# An antibody Fv against a Vibrio TUDOR domain protein

The target was the hypervirulence associated TUDOR domain-containing protein from Vibrio, or possibly one domain of it: MKTKRKAEDFKVDQKVSWTSQARGAVTKKSGKVVAIKPVGITSSAYAKANFPNHAKMFDGHLDSRKVTLLVEVPNGNAKPKLYLPYPSTLKDED

The starting binder was an antibody Fv: VH: EVQLVQSGAEVKKPGSSVKVSCKASGGTFRFSRFSWVRQAPGQGLEWMGGILTVTDTINYAQKFQGRVTITADESTSTAYMELSSLRSEDTAVYYCAREDLGLFGFDIWGQGTLVTVSS VL: NFMLTQPHSVSESPGKTVTISCTRSSGDTENFLVYWYQQRPGSAPTTVIYRNKNRPSGVPDRFSGSIDSSSNSASLTISGLKTEDEADYYCQSFDFDVGVWVFGGGTKLTVL

Modelled complex:
Amino acid sequence: MKTKRKAEDFKVDQKVSWTSQARGAVTKKSGKVVAIKPVGITSSAYAKANFPNHAKMFDGHLDSRKVTLLVEVPNGNAKPKLYLPYPSTLKDED
Amino acid sequence: EVQLVQSGAEVKKPGSSVKVSCKASGGTFRFSRFSWVRQAPGQGLEWMGGILTVTDTINYAQKFQGRVTITADESTSTAYMELSSLRSEDTAVYYCAREDLGLFGFDIWGQGTLVTVSS
Amino acid sequence: NFMLTQPHSVSESPGKTVTISCTRSSGDTENFLVYWYQQRPGSAPTTVIYRNKNRPSGVPDRFSGSIDSSSNSASLTISGLKTEDEADYYCQSFDFDVGVWVFGGGTKLTVL
Repeated sequence: MKTKRKAEDFKVDQKVSWTSQARGAVTKKSGKVVAIKPVGITSSAYAKANFPNHAKMFDGHLDSRKVTLLVEVPNGNAKPKLYLPYPSTLKDED
Repeated sequence: EVQLVQSGAEVKKPGSSVKVSCKASGGTFRFSRFSWVRQAPGQGLEWMGGILTVTDTINYAQKFQGRVTITADESTSTAYMELSSLRSEDTAVYYCAREDLGLFGFDIWGQGTLVTVSS
Repeated sequence: NFMLTQPHSVSESPGKTVTISCTRSSGDTENFLVYWYQQRPGSAPTTVIYRNKNRPSGVPDRFSGSIDSSSNSASLTISGLKTEDEADYYCQSFDFDVGVWVFGGGTKLTVL
């Protein structure tokens, strides 16, 4: 049985994908790890400081005690999107 | 190891501008924040501003807004700080410092650049 | 916008323990990260503590940091004080609301 990956097992610039489900639709998202957030700060504050020009696809207030992955997904000509996928849901991409 | 090497000391007249360079070697430039910190003689450290190179996100301390311009050139691994409309109170040592997105603080400091503003 | 307040100076004898305080004037208890720098005369600062209590490689374990978010305070503690510890010490924190770094005023440590 494989050990679940933690956020610390990823690298910045690593390409990843996952699937999500909302309103009965399943979508595949592909993106790039742009940060590995340390403990001691919420994802909202971290993203505001480091990624002010990204669309934040999360609220993130209660995660100050967790190491968290920030994954950037392109959005055409609009602001790139920033997601916090669970590390265990991620697949590596080329 | 990672090093930051700054341009040499400068003597400037009031009303002029200065541009200090900070060349990074031995580490990643893309996912770093490069900050500029100054220290007037006998005084404490004062953060001026910084640039996060992966997003080109620039933040300035309010005190320097409008007078300071911070840039980075990834192709040469060099960050720059330009301070305009110089006054005698801008006489200080200007440091560049690096941090990564892991919030390790300013883990690498340049050697400092003395800028003297005198008439 | 907050300020960081440090004592202007502290002194203590070799072999003893000194604590340098750092108090934030305001801020969010969930987002309080403190960094400590040592600066000797004529030299650039060097990091001795990052993110409240972590030591960079090469920093002796007699340097320790602590934080009390409910009182907006942090401390640098140096045990087994040595004469080479005589330096200026600065605390620093990030203001996540406006995206800027803030330094404390600095503390001169004298080892008597």

The site centred on a target loop (P38 to T42), a helix carrying A45, Y46, K48 and A49, and the following loop (N50 to H54). The light chain mainly covered the first loop and the helix, while the heavy chain met Y46, the second loop and a patch at V12 and D13.

Binder residues carry H: or L: for heavy or light chain, target residues have no prefix, and numbering is sequential along each chain. Each mutant was built on and compared with the reference, the best design so far. All structures and outcomes were computed predictions, untested by experiment.

## CDR-H3 and the hydrophobic contacts

The predicted effect of H:G102R on affinity was negligible. This CDR-H3 glycine had only grazed P38 and Y46, and arginine added just a glancing approach to I36. The position seemed to have room for a long side chain but little to offer it. The starting design remained the reference.

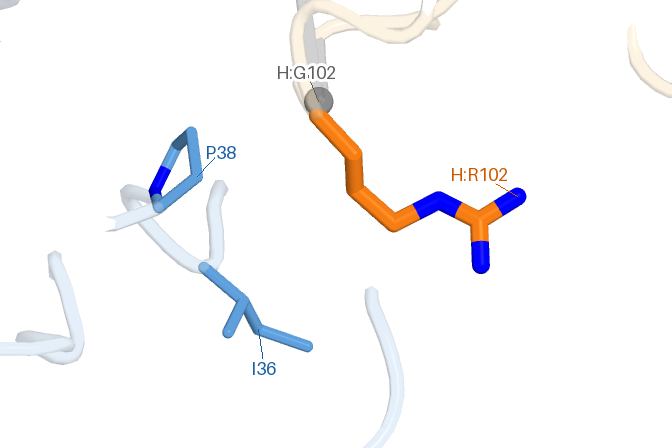
H:G102R beside I36 and P38, with the old side chain gray, the new one orange and target residues blue. In every panel, a dashed line is a polar contact in that particular model; the discussion ignores those that don't recur across predictions.

When H:F31L + L:F96E was applied, predicted binding weakened greatly. H:F31 in CDR-H1 had rested against V12 and D13, and L:F96 in CDR-L3 against I41 and A45, but the mutant could not be placed reliably. A carboxylate on that nonpolar I41 patch was a plausible cost, although losing the heavy-chain ring may also have mattered.

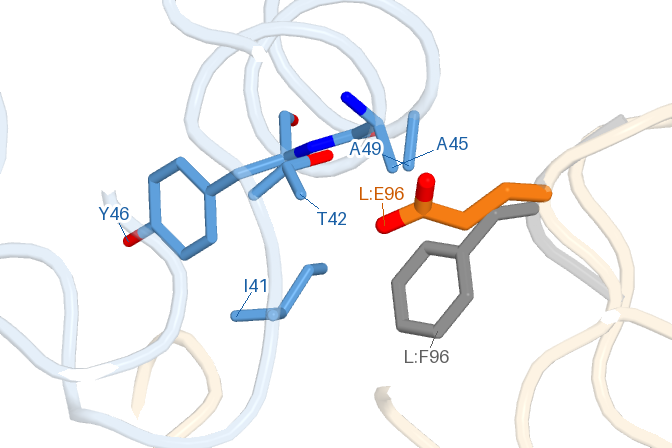
L:F96E laid onto the reference pose, with target I41, T42, A45, Y46 and A49.

## CDR-L1 and the loop around I41

With H:G102L + L:L33I engineered in, the binder was modelled as a looser partner. H:L102 only brushed I36 and P38, while L:I33 kept leucine's contacts with G40 and I41. Nearby, L:N31 lost a hydrogen bond to T42 and settled against I41. Isoleucine branches closer to the backbone and may have nudged CDR-L1, but neither swap was tested alone.

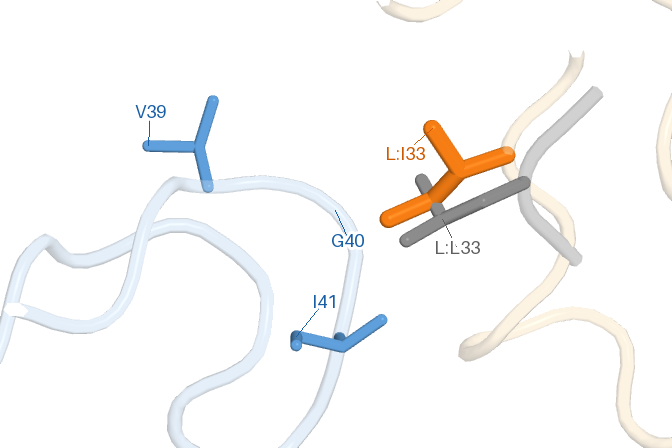
L:L33I beside target V39, G40 and I41.

Given L:L33G alone, the binder was expected to bind far worse. Glycine removed the side chain that had covered G40 and I41, and no dependable binding geometry emerged. This suggested that the leucine anchored the light chain on the target loop, though glycine's flexibility could have added to the loss.

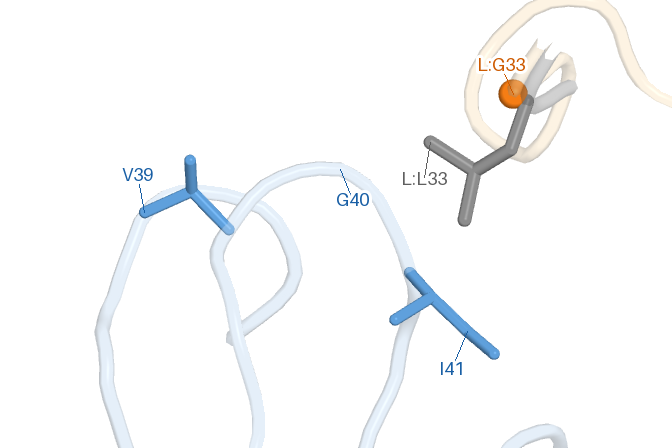
L:L33G laid onto the reference pose, with target V39, G40 and I41.

When L:E30G + L:N31D was introduced, the computed complex was weaker. L:E30 had hydrogen-bonded to S64, and L:N31 to the backbone and side chain of T42. Glycine held no lasting contact, and aspartate merely skimmed T42 and A45, perhaps because it lacks asparagine's donor group. L:L33 also left G40, and L:R51 left P38. New contacts with K48, A49 and N53 evidently did not compensate.

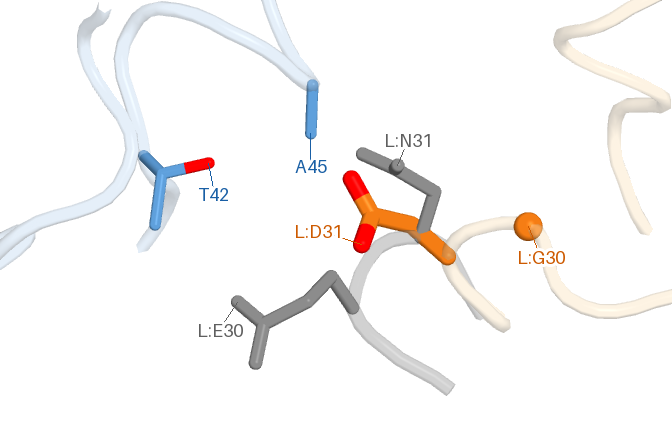
L:E30G + L:N31D near target T42 and A45, with the old binder laid onto the new pose.

No real effect on affinity was expected from L:N31Q + L:D97W. Glutamine retained an amide, bonded to the backbones of G40 and T42, and leaned on I41. Tryptophan gave up the aspartate's faint contact with K48 and found no stable partner. Meanwhile L:E30 gained a hydrogen bond to S44 and a salt bridge with K48, and L:L33 slipped off G40. The polar network appeared able to rearrange without net gain, and the reference stayed.

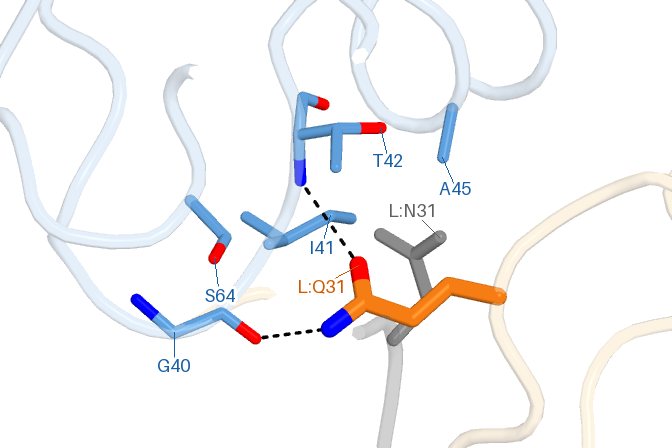
L:N31Q among target G40, I41, T42, A45 and S64.

## The helix and the loop around F51

When H:L101F was applied, predicted binding persisted about unchanged. The leucine had lain against N50, its backbone hydrogen-bonded to Y46. Phenylalanine instead reached V34, A35 and F51, while the backbone of H:G102 took over the bond to Y46. This looked like an even trade, and the swap was not kept.

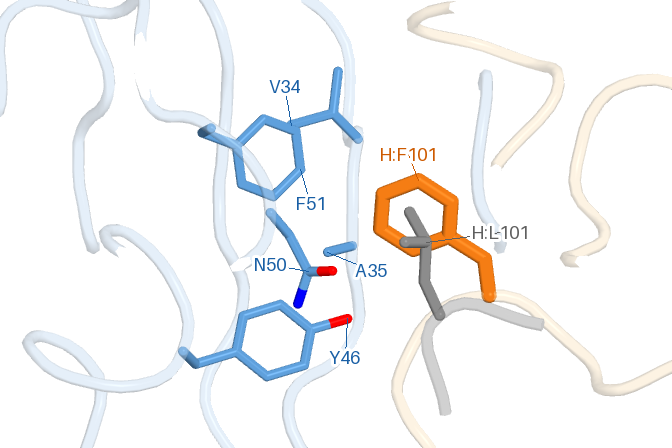
H:L101F among target V34, A35, Y46, N50 and F51.

Engineering in H:T55W + L:F96M gave a looser predicted partner. H:T55 in CDR-H2 had sat against F51, and L:F96 against I41 and A45, but the mutant's placement was too uncertain to assign contacts. Tryptophan may have crowded the F51 loop, or flexible methionine may have replaced the flat ring poorly.

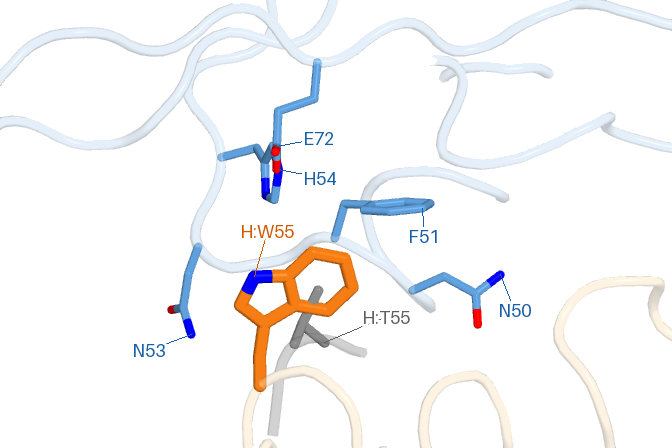
H:T55W near target N50, F51, N53, H54 and E72.

Given L:D97Y, the binder was expected to bind much as before. Where aspartate had hardly reached K48, tyrosine made a backbone hydrogen bond to it, but H:T55 lost its contact with F51. The gain and loss may have cancelled, and the starting design was still the reference.

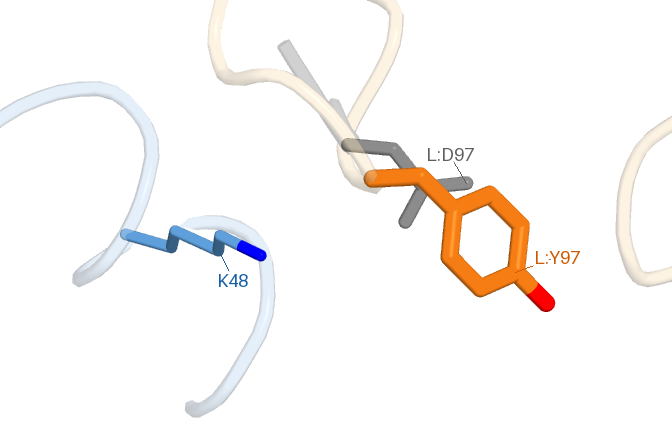
L:D97Y beside target K48.

When L:L33I + L:F96L was introduced, the modelled complex was far weaker. Both original residues had pressed against I41, and the mutant had no trustworthy placement. Since both swaps preserved hydrophobicity, shape probably mattered on this surface too, although their separate costs were unknown.

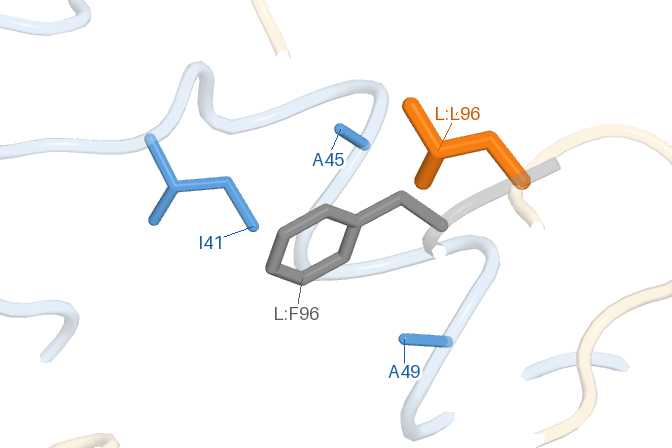
L:F96L beside target I41, A45 and A49.

The predicted effect of H:T55S + L:G99L on affinity was beneficial, and this mutant became the reference. Serine exchanged threonine's contact with F51 for a light touch on P52 and N53. In CDR-L3, where glycine had made no persistent contact, leucine lay against K48. Lysine's long hydrocarbon stem can suit a nonpolar neighbour, but either swap could have supplied the gain.

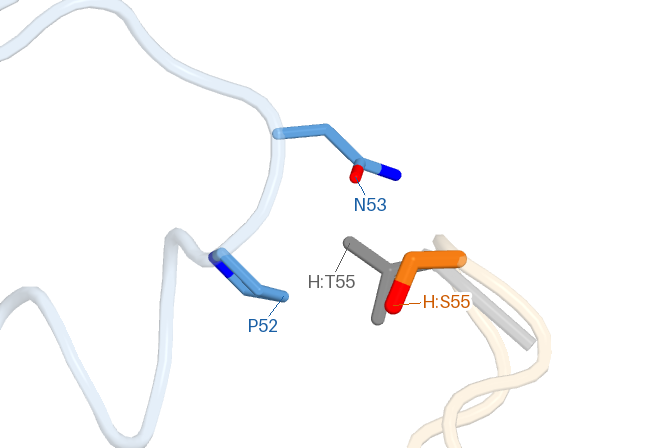
H:T55S near target P52 and N53, with the old binder laid onto the new pose.

## The light chain on either side of I41

When H:G102R + L:L33H was applied to the new reference, computed binding weakened sharply. Arginine again only grazed I36 and P38. Histidine kept the contacts with G40 and I41 and added a hydrogen bond to the G40 backbone, so the contacts did not explain the loss. Because H:G102R alone had been neutral in the starting design, suspicion fell on histidine, whose polar ring may have been costly to bury.

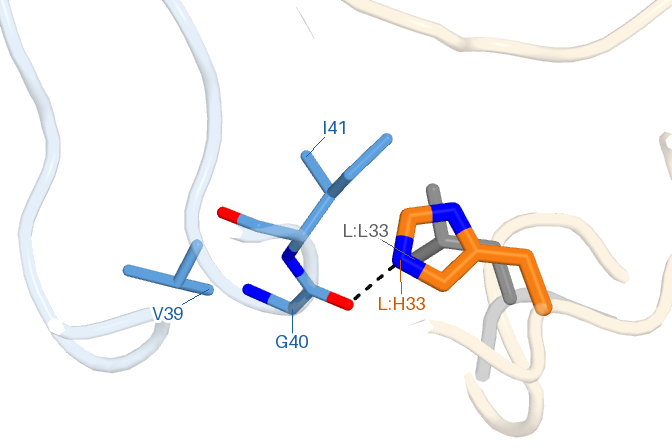
L:L33H beside target V39, G40 and I41.

With L:E30D + L:F96L built in, the target was predicted to find the binder a looser partner. The shorter aspartate lost glutamate's hydrogen bond to S64. In this reference L:F96 spanned I41, A45 and A49, whereas leucine retained only A45 and the backbone hydrogen bond to K48. Reduced reach at either position could have explained the result.

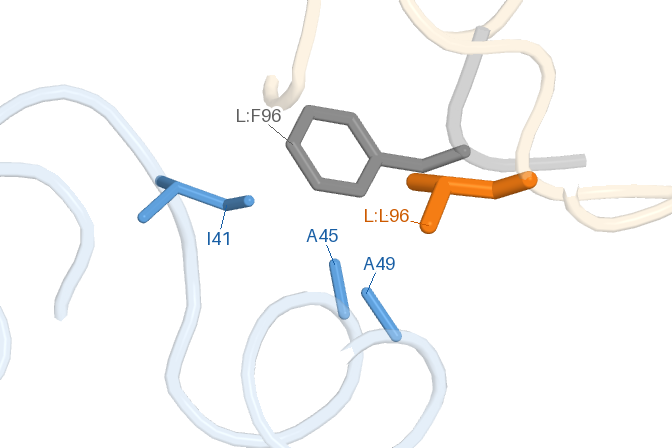
L:F96L with target I41, A45 and A49.

## CDR-H1 and the patch around V12

Given H:T28L, the binder was expected to bind better, and the swap joined the reference. Threonine had made no consistent contact, and leucine only brushed V12. Elsewhere H:V54 gained contact with V34, while L:E30 lost its bond to S64. So slight a direct contact hardly explained the gain, which may have come from the heavy chain settling differently.

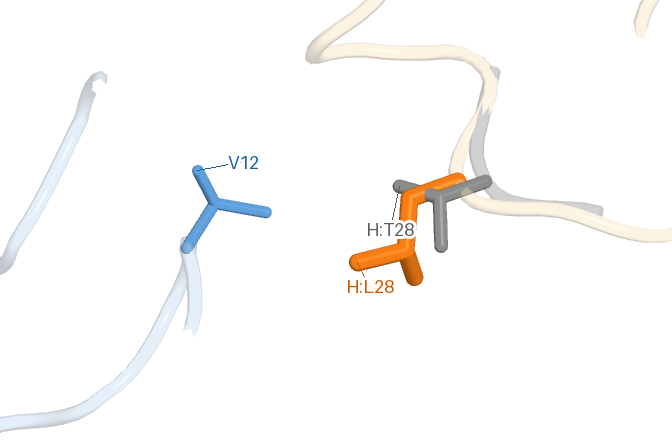
H:T28L near target V12, with the old binder laid onto the new pose.

When H:F31Y + L:L99G was introduced, the predicted complex was about as tight as before. Tyrosine preserved the ring's contacts with V12, D13 and V34 and added a hydrogen bond to D13. The restored glycine let go of K48 and only skimmed A49. In CDR-H3, H:L101 gained F51 and H:L103 gained P38 and Y46, while H:F104 left I41 and Y46. H:R33 also lost its bond to the A49 backbone. These changes may have balanced, and neither swap was carried forward.

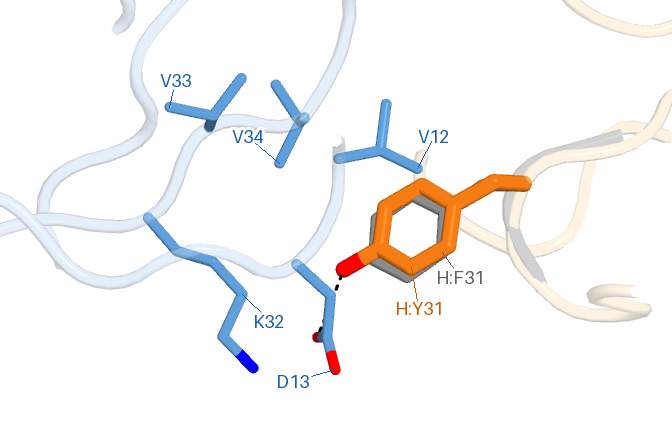
H:F31Y among target V12, D13, K32, V33 and V34.

## The interface as a whole

The best design carried H:T28L + H:T55S + L:G99L and was predicted to bind far better than the start, with moderate confidence in its interface.

Its sequence was: VH: EVQLVQSGAEVKKPGSSVKVSCKASGGLFRFSRFSWVRQAPGQGLEWMGGILTVSDTINYAQKFQGRVTITADESTSTAYMELSSLRSEDTAVYYCAREDLGLFGFDIWGQGTLVTVSS VL: NFMLTQPHSVSESPGKTVTISCTRSSGDTENFLVYWYQQRPGSAPTTVIYRNKNRPSGVPDRFSGSIDSSSNSASLTISGLKTEDEADYYCQSFDFDVLVWVFGGGTKLTVL

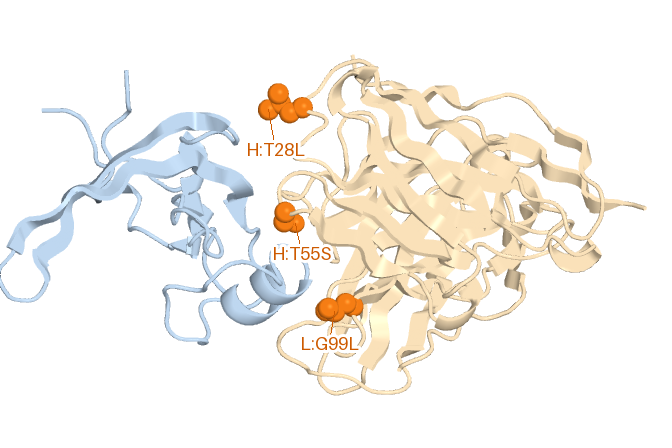
The final complex, with the target pale blue, the binder pale orange and side chains that differ from the start as orange spheres.

The predictions favored a well-fitted hydrophobic cover over I41 and the helix. In the final model L:L33 lay on G40 and I41, L:F96 spanned I41, A45 and A49, and H:F104 and L:F94 added aromatic contacts. Beside these, an amide at L:31 suited the T42 backbone. H:R33 and H:S55 hydrogen-bonded to N50, the backbone of H:L101 bonded to Y46, and an aromatic ring at H:31 covered V12, D13 and V34.

The predicted gains came from outside that hydrophobic core: leucine at H:28, and serine at H:55 together with leucine at L:99. Extra bulk at H:101, H:102 or L:97 brought no benefit. The predictions disfavored mutants that stripped the hydrogen bonds from L:30 and L:31, and every mutant that replaced L:L33 or L:F96, although the latter was never swapped alone. Above all, they favored keeping that leucine and that phenylalanine, even over similar hydrophobic side chains.